The target is a DUF2584 domain-containing protein from Bacillaceae: MPMTMQANLVTTGREKRLEGNVFEVSLDGYMLFILDHPVPVQKKENSSPVGKAVIKELTWKEDTTHLVYELIDLHSVN

The starting binder is an antibody Fv: VH: QITLKESGPTLVKPTQTLTLTCTFSGFSPSTKLYSDSWIRQPPGKALEWLASIYKSDDKLYNPSLKSRLTVTKDTSKNQVVLTMTNMDPVDTATYYCARDDGRGLSYWGQGTLVTVSS VL: DIQMTQSPSSLSTSVGDRVTITCRASLDVGERLAWYQQKPGKAPKLLIYDADKLQSGVASRFSGSGSGTDFTFTISSLQPEDVATYFCQQDLYYPLTFGQGTKLEIK

In silico complex, binder last:
Amino acid sequence: MPMTMQANLVTTGREKRLEGNVFEVSLDGYMLFILDHPVPVQKKENSSPVGKAVIKELTWKEDTTHLVYELIDLHSVN
Amino acid sequence: QITLKESGPTLVKPTQTLTLTCTFSGFSPSTKLYSDSWIRQPPGKALEWLASIYKSDDKLYNPSLKSRLTVTKDTSKNQVVLTMTNMDPVDTATYYCARDDGRGLSYWGQGTLVTVSS
Amino acid sequence: DIQMTQSPSSLSTSVGDRVTITCRASLDVGERLAWYQQKPGKAPKLLIYDADKLQSGVASRFSGSGSGTDFTFTISSLQPEDVATYFCQQDLYYPLTFGQGTKLEIK
């Protein structure tokens, strides 16, 4: 079954901090992401990105995509 | 339960280096994940986060102050140490250490007022 | 940096009244929002974590709600011992940032 390449990381608000700016999230289904390359990160499908992340690890297991990512840029508003 | 206490000088001259020690007592052995933070509060002003150090020894610094800050820990002494270089009168504040046990900053020291003055 | 803006800056009200304080984050912080109480000369005390969860040993008259950028802190019936400054703090993104505080007084 072909996997769809994701242009953005949509966390669905499920992200948890591991340490510092490194987070983990588990998403339903098998998703494909580019590793070690900045992608926009957003909370919801229709939300503006909150920043950019670099995905460090991707694991597929039990119809789940588990990611470890580093937040490298945060959109700042004033 | 766990208590925290800040110690160090209360008066520092401009350009000097401040070293503060946070000592933990009443240790709880069941804390899986935690981080310790240094936070300051100038008189009458908002709290400002300075630095954090995780159980793993991972460290983060407030970017506006990063060149001046060093945080370290000594687990054999149950201590976390903050060093802040090139002190200035604007750095006059009460300095707190605090522990985040996964909820938020659940444990705080009583704070120590550090005055930077000639 | 994420700016945390509280409203109002100060509030004076009567014992038994319902108190509402709001906090606005300049960026979506999800539910990673805490509320602290600070009395003069004392360290802050954590009251609410994760926007709406009551810390152990904290009275049930304190509550919180909200997600994303808009958060509310409520004291259901103000007591004399609740005279303090209250402030919010986001802990999703570094640097960790605090609101400027709301000074609560009686009368």

Binder residues are marked HC (heavy chain) or LC (light chain) and numbered sequentially along each chain, not by an antibody scheme. At the site, HC CDR-H2 faces target E19 and G20. LC CDR-L3 lies against target R17 and the hydrophobic strand residues F23, L71 and L74, while CDR-L1 reaches target K43, V50 and L74.

All structures and binding changes here are computed, not measured. Each design is made from, and compared with, the best so far, called the template.

## Design 1: LC 91

Does LC D91->K qualify as an improvement? It doesn't; predicted binding goes down. In the template, this CDR-L3 aspartate makes a backbone hydrogen bond to target R17. Lysine may be repelled by the arginine, but the design has no reliable pose in which to check this. The starting design remains the template.

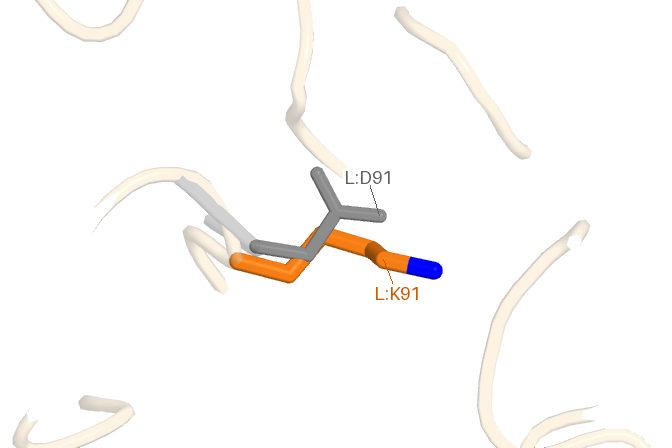
LC D91->K, with the old side chain gray and the new one orange; target residues, blue in other close-ups, are too distant to be drawn. The close-ups each come from a single predicted structure, whose polar contacts are dashed; the text goes by what most predictions agree on, which may be fewer bonds.

## Design 2: HC 54 and LC 91

Do HC Y54->F and LC D91->G together favour or disfavour binding? They are predicted to disfavour it. HC Y54, in CDR-H2, rests on target E19 and G20 and hydrogen-bonds to the G20 backbone. Phenylalanine lacks its hydroxyl, while glycine removes a negative charge near target R17 and may loosen CDR-L3. The new contacts are uncertain, and this design cannot separate the two effects.

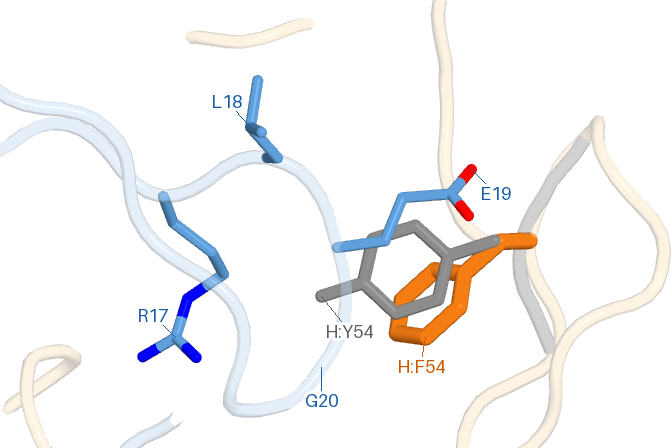
HC Y54->F, laid onto the template's pose, with target R17, L18, E19 and G20.

## Design 3: LC 28

Does LC D28->G help, hurt or make no difference? It hurts predicted binding. The CDR-L1 aspartate lies against target K43. Glycine has no side chain to offer there and makes a loop more flexible. Either could matter, though the binder cannot be placed with confidence.

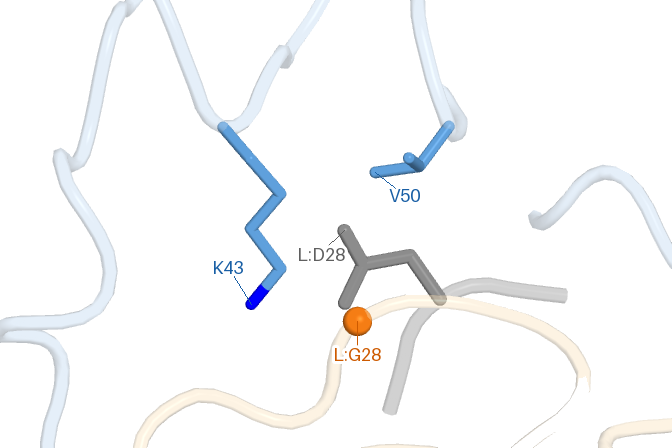
LC D28->G with target K43 and V50.

## Design 4: HC 56

If only gains are worth keeping, does HC S56->H make the cut? No; computed binding falls. This CDR-H2 serine hydrogen-bonds to target E19. A histidine ring may be too bulky to reproduce that short link, an inference with no dependable pose to support it.

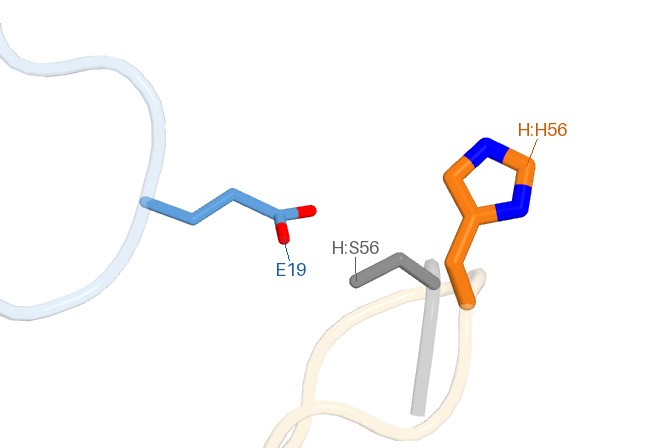
HC S56->H, laid onto the template's pose, with target E19.

## Design 5: LC 29

Is LC V29->Q favourable or unfavourable for binding? Unfavourable, in the prediction. The CDR-L1 valine only grazes target K43, and the glutamine design has no well-defined pose, so contacts do not explain the loss. Valine may instead support the shape of its own loop.

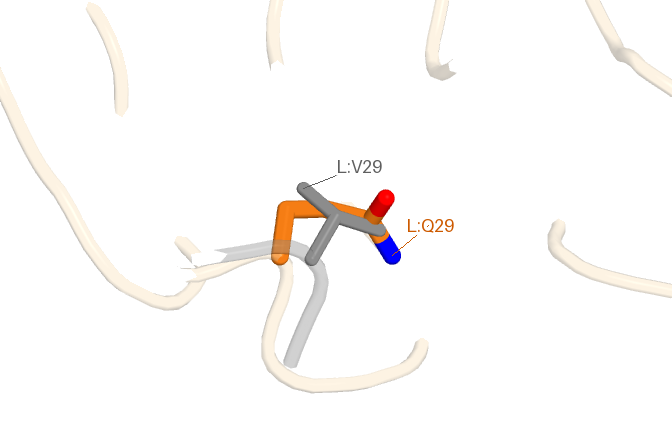
LC V29->Q, laid onto the template's pose, with no target residue near enough to draw.

## Design 6: HC 58

How does HC D58->K rate: helpful, harmful or neutral? It helps predicted binding greatly. The CDR-H2 aspartate puts a negative charge close to target E19, which is also negative. Lysine packs against that glutamate instead. No salt bridge is modelled, but exchanging repulsion for attraction is the likely reason for the gain. This design becomes the template.

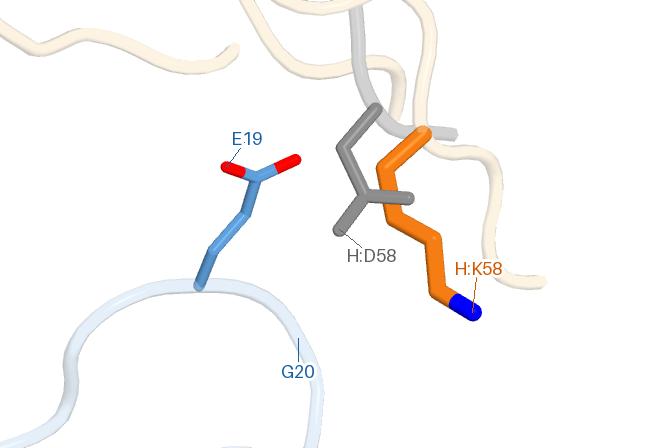
HC D58->K with target E19 and G20.

## Design 7: LC 92

Does LC L92->W earn a place by improving binding? It doesn't; predicted binding is about flat. The CDR-L3 leucine contacts target F23 and makes a backbone hydrogen bond to R17. Tryptophan keeps both and also reaches target E15, V50 and L71, while LC Y93 picks up target N21. The broader contact brings no clear benefit, so leucine stays.

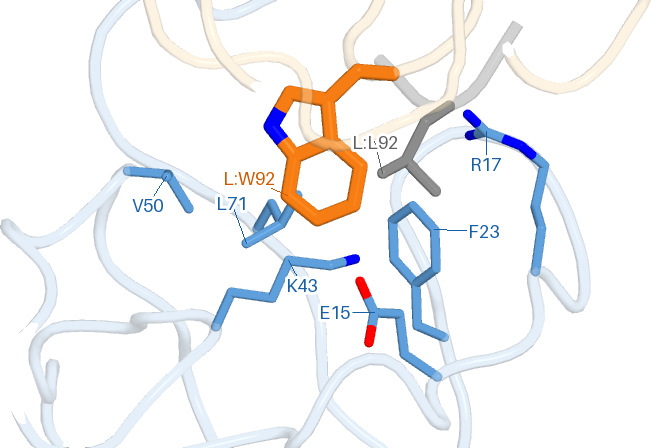
LC L92->W with target E15, R17, F23, K43, V50 and L71.

## Design 8: LC 93

Does LC Y93->H favour or disfavour binding? It is predicted to do neither. Both rings at this CDR-L3 position lie on target L71 and L74. Histidine adds packing and a hydrogen bond with target N21, plus a hydrogen bond to the L71 backbone, and LC L27 meets target S76. Covering the two leucines may matter more than these additions, since new hydrogen bonds must replace bonds to water. The template keeps tyrosine.

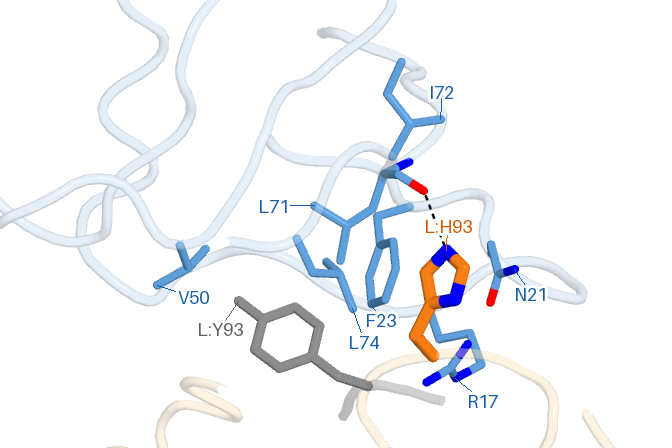
LC Y93->H among target residues including N21, L71, I72 and L74.

## Design 9: LC 52

Is LC D52->S a help, a hindrance or neutral? Neutral, as modelled. Neither residue at this CDR-L2 position touches the target consistently, which probably explains why removing the charge matters so little. The substitution is not carried forward.

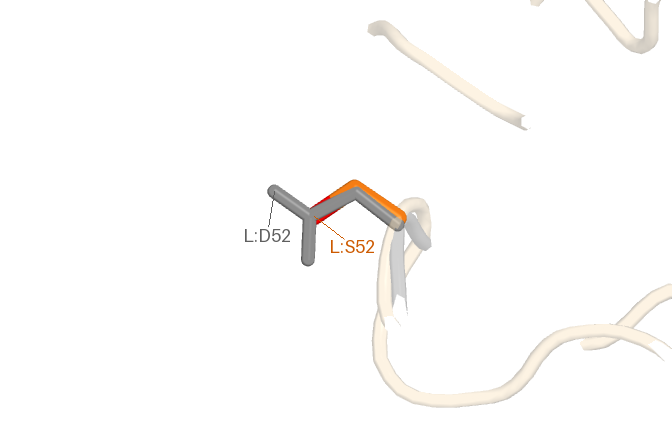
LC D52->S, with the template laid onto the new pose and no target residue near enough to draw.

## Design 10: HC 60

Does HC L60->T count as a gain? No; computed binding stays about level. The CDR-H2 leucine rests on target G20, which the shorter threonine hardly reaches. Elsewhere, LC Y93 gains a hydrogen bond to target K43. The changes may cancel, or the leucine contact may contribute little. The template is unchanged.

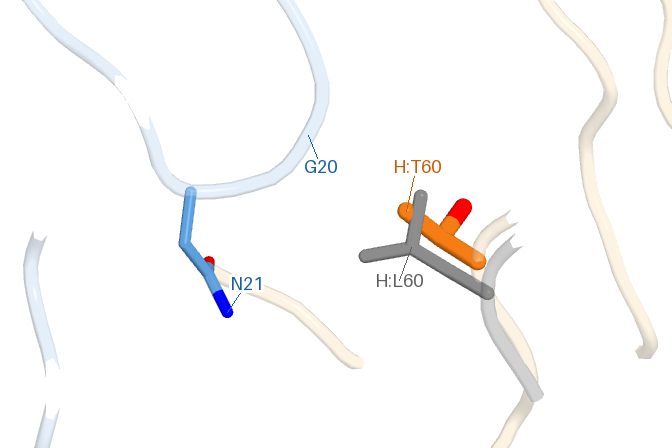
HC L60->T with target G20 and N21.

## Design 11: HC 54

On its own, does HC Y54->F work for or against binding? Against it, by prediction. Phenylalanine still covers target E19 and G20 and also touches R17, but the hydrogen bond to the G20 backbone is gone. The binder shifts, bringing HC L33 to target L18, LC L27 to target S76 and LC T69 to target V77. These contacts do not compensate, which suggests that the hydroxyl helps anchor CDR-H2. Tyrosine stays.

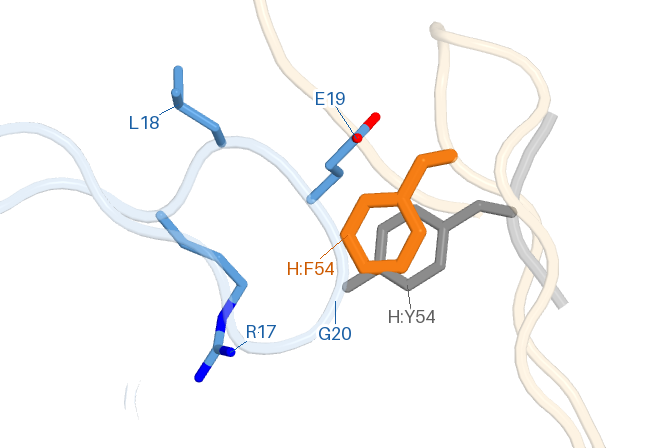
HC Y54->F with target R17, L18, E19 and G20.

## Design 12: LC 28 and LC 92

Do LC D28->W and LC L92->F together help, hurt or change nothing? They help, with a large predicted gain. LC W28 keeps the aspartate's contact with target K43 and extends to V50. LC F92 retains the backbone hydrogen bond to target R17 and the packing against F23, adding L71 and L74. HC L33 also meets target L18, and LC Y93 meets target N21.

Fuller burial of the hydrophobic patch is a plausible cause, though neither substitution can be credited alone. Both enter the template.

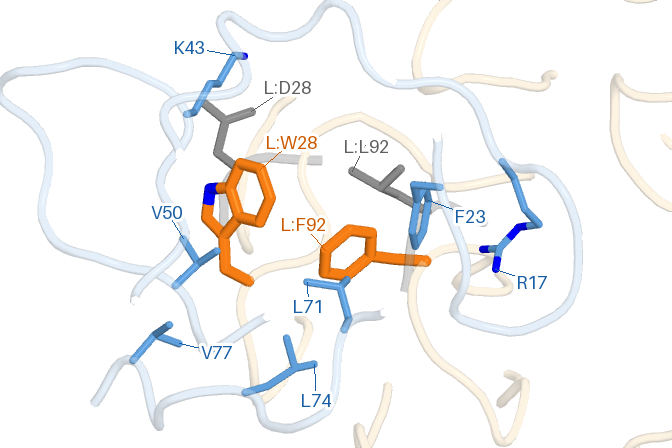
LC D28->W and LC L92->F with target residues including F23, K43, V50, L71 and L74.

## Design 13: HC 58

With room only for improvements, does HC K58->Q qualify? It doesn't; predicted binding drops sharply. Glutamine lies against target E19 just as lysine does, but carries no charge. Since aspartate also fares much worse than lysine here, the positive charge itself seems important, beyond simply relieving repulsion. Lysine is retained.

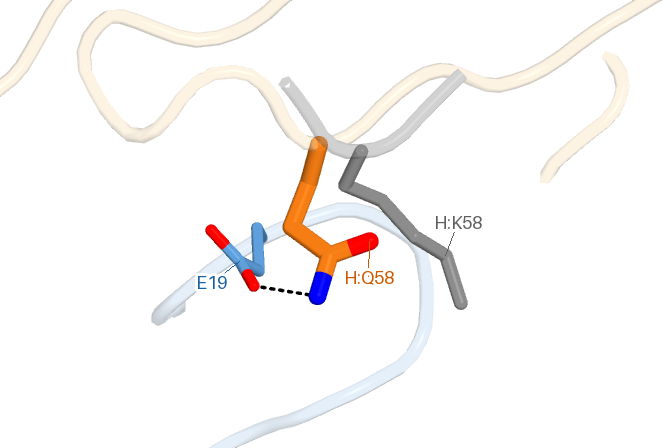
HC K58->Q with target E19.

## Design 14: LC 31

Is binding favoured or disfavoured by LC E31->W? Neither, in the model. The CDR-L1 glutamate forms a salt bridge with target K43, whereas tryptophan leans on target G13. LC W28 also gains contact with target T11, and LC R32 with target F23. The new packing may offset the lost charge pair, or that pair may be worth little. Glutamate stays.

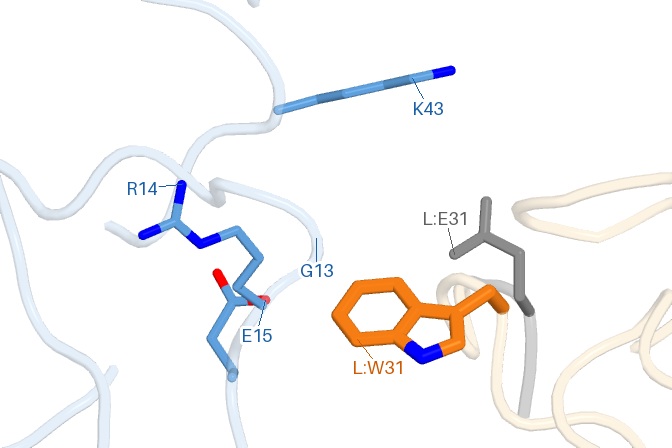
LC E31->W with target G13, R14, E15 and K43.

## Design 15: LC 92

Is LC F92->I helpful, harmful or neutral? Helpful; predicted binding rises. Isoleucine preserves the backbone hydrogen bond to target R17 and the contacts with L71 and L74, but gives up F23. LC R32 now lies against target F23, and LC W28 reaches target T11 and L74. Meanwhile, LC I2 leaves target L74, and LC E31 loses its salt bridge to target K43.

The smaller, branched side chain may let its neighbours settle more closely around the patch. This design becomes the template.

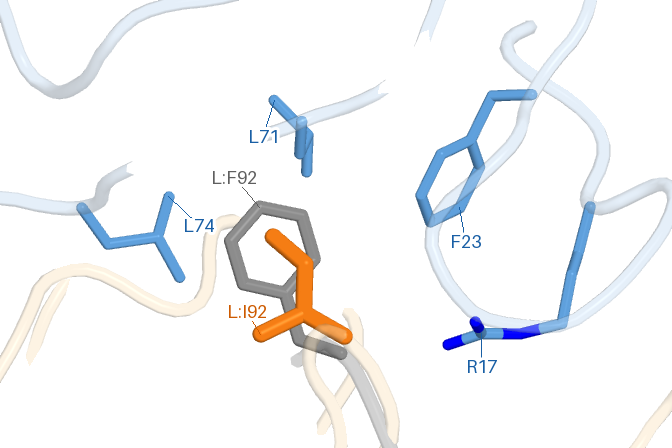
LC F92->I with target R17, F23, L71 and L74.

## Design 16: HC 54 and LC 32

Do HC Y54->Q and LC R32->Q together qualify as a gain? They don't; predicted binding falls steeply. HC Y54 supplies packing against target E19 and G20 and the hydrogen bond to the G20 backbone. LC R32, in CDR-L1, hydrogen-bonds to the target E15 backbone and contacts F23, although it sits near the like charge of target R17.

Losing these contacts could outweigh any relief from repulsion. No trustworthy pose emerges, however, and the loss cannot be assigned to either substitution. Neither is kept.

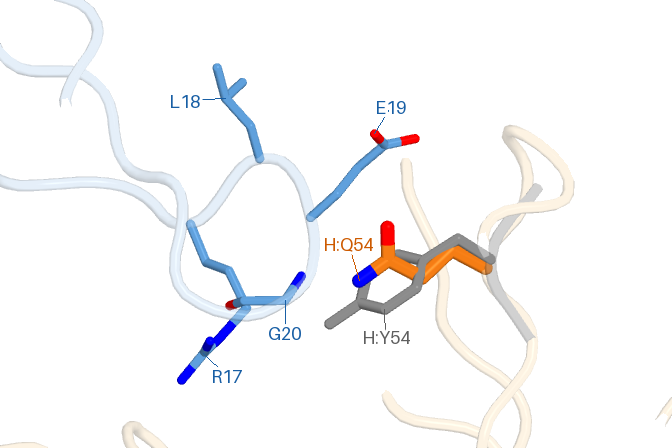
HC Y54->Q, laid onto the template's pose, with target R17, L18, E19 and G20.

## Design 17: LC 94

Does LC Y94->I favour or disfavour binding? It is predicted to disfavour it strongly. Both residues at this CDR-L3 position sit against target G20 and N21 and make a backbone hydrogen bond to N21, so the contacts leave the loss unexplained. A flat ring may fit this target loop better than a branched side chain. Tyrosine stays.

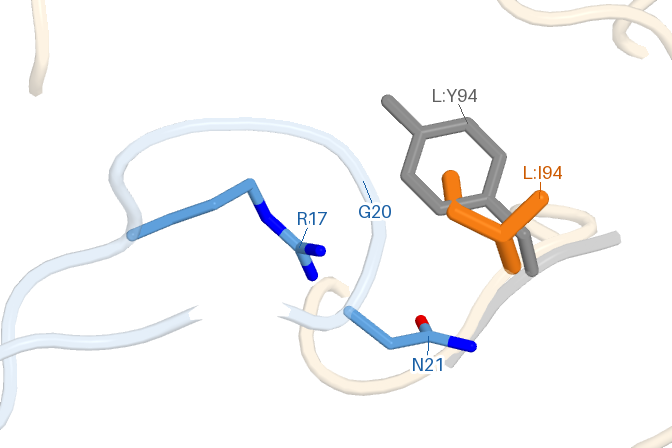
LC Y94->I with target R17, G20 and N21.

## What the target wants

The best design overall is design 15, which carries HC D58->K, LC D28->W and LC L92->I relative to the start. It is predicted to bind far better than the starting Fv, with a confidently modelled interface.

Its sequence is: VH: QITLKESGPTLVKPTQTLTLTCTFSGFSPSTKLYSDSWIRQPPGKALEWLASIYKSDKKLYNPSLKSRLTVTKDTSKNQVVLTMTNMDPVDTATYYCARDDGRGLSYWGQGTLVTVSS VL: DIQMTQSPSSLSTSVGDRVTITCRASLWVGERLAWYQQKPGKAPKLLIYDADKLQSGVASRFSGSGSGTDFTFTISSLQPEDVATYFCQQDIYYPLTFGQGTKLEIK

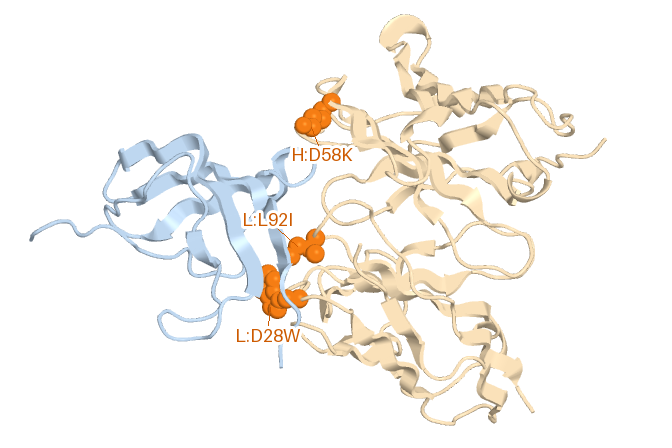
The whole final complex, with the target pale blue, the binder pale orange and side chains that differ from the start as orange spheres.

Around target E19 and G20, the predictions favour a positive side chain at HC 58, a small hydrogen-bonding serine at HC 56 and a tyrosine, hydroxyl included, at HC 54. They also favour tyrosine at LC 94, against target G20 and N21, and aspartate at LC 91, which forms a salt bridge with target R17 in the final model.

Over target V50, L71 and L74, they favour well-fitted hydrophobic groups. The best combination tried is tryptophan at LC 28 with isoleucine at LC 92, while either tyrosine or histidine serves at LC 93. The substitutions tried at HC 60, LC 31 and LC 52 are tolerated without a predicted gain.

The predictions argue against aspartate or glutamine at HC 58, lysine at LC 91, phenylalanine at HC 54, histidine at HC 56, glycine at LC 28, glutamine at LC 29 and isoleucine at LC 94. Overall, they favour matching this site's charge and shape over simply adding bulk or contacts.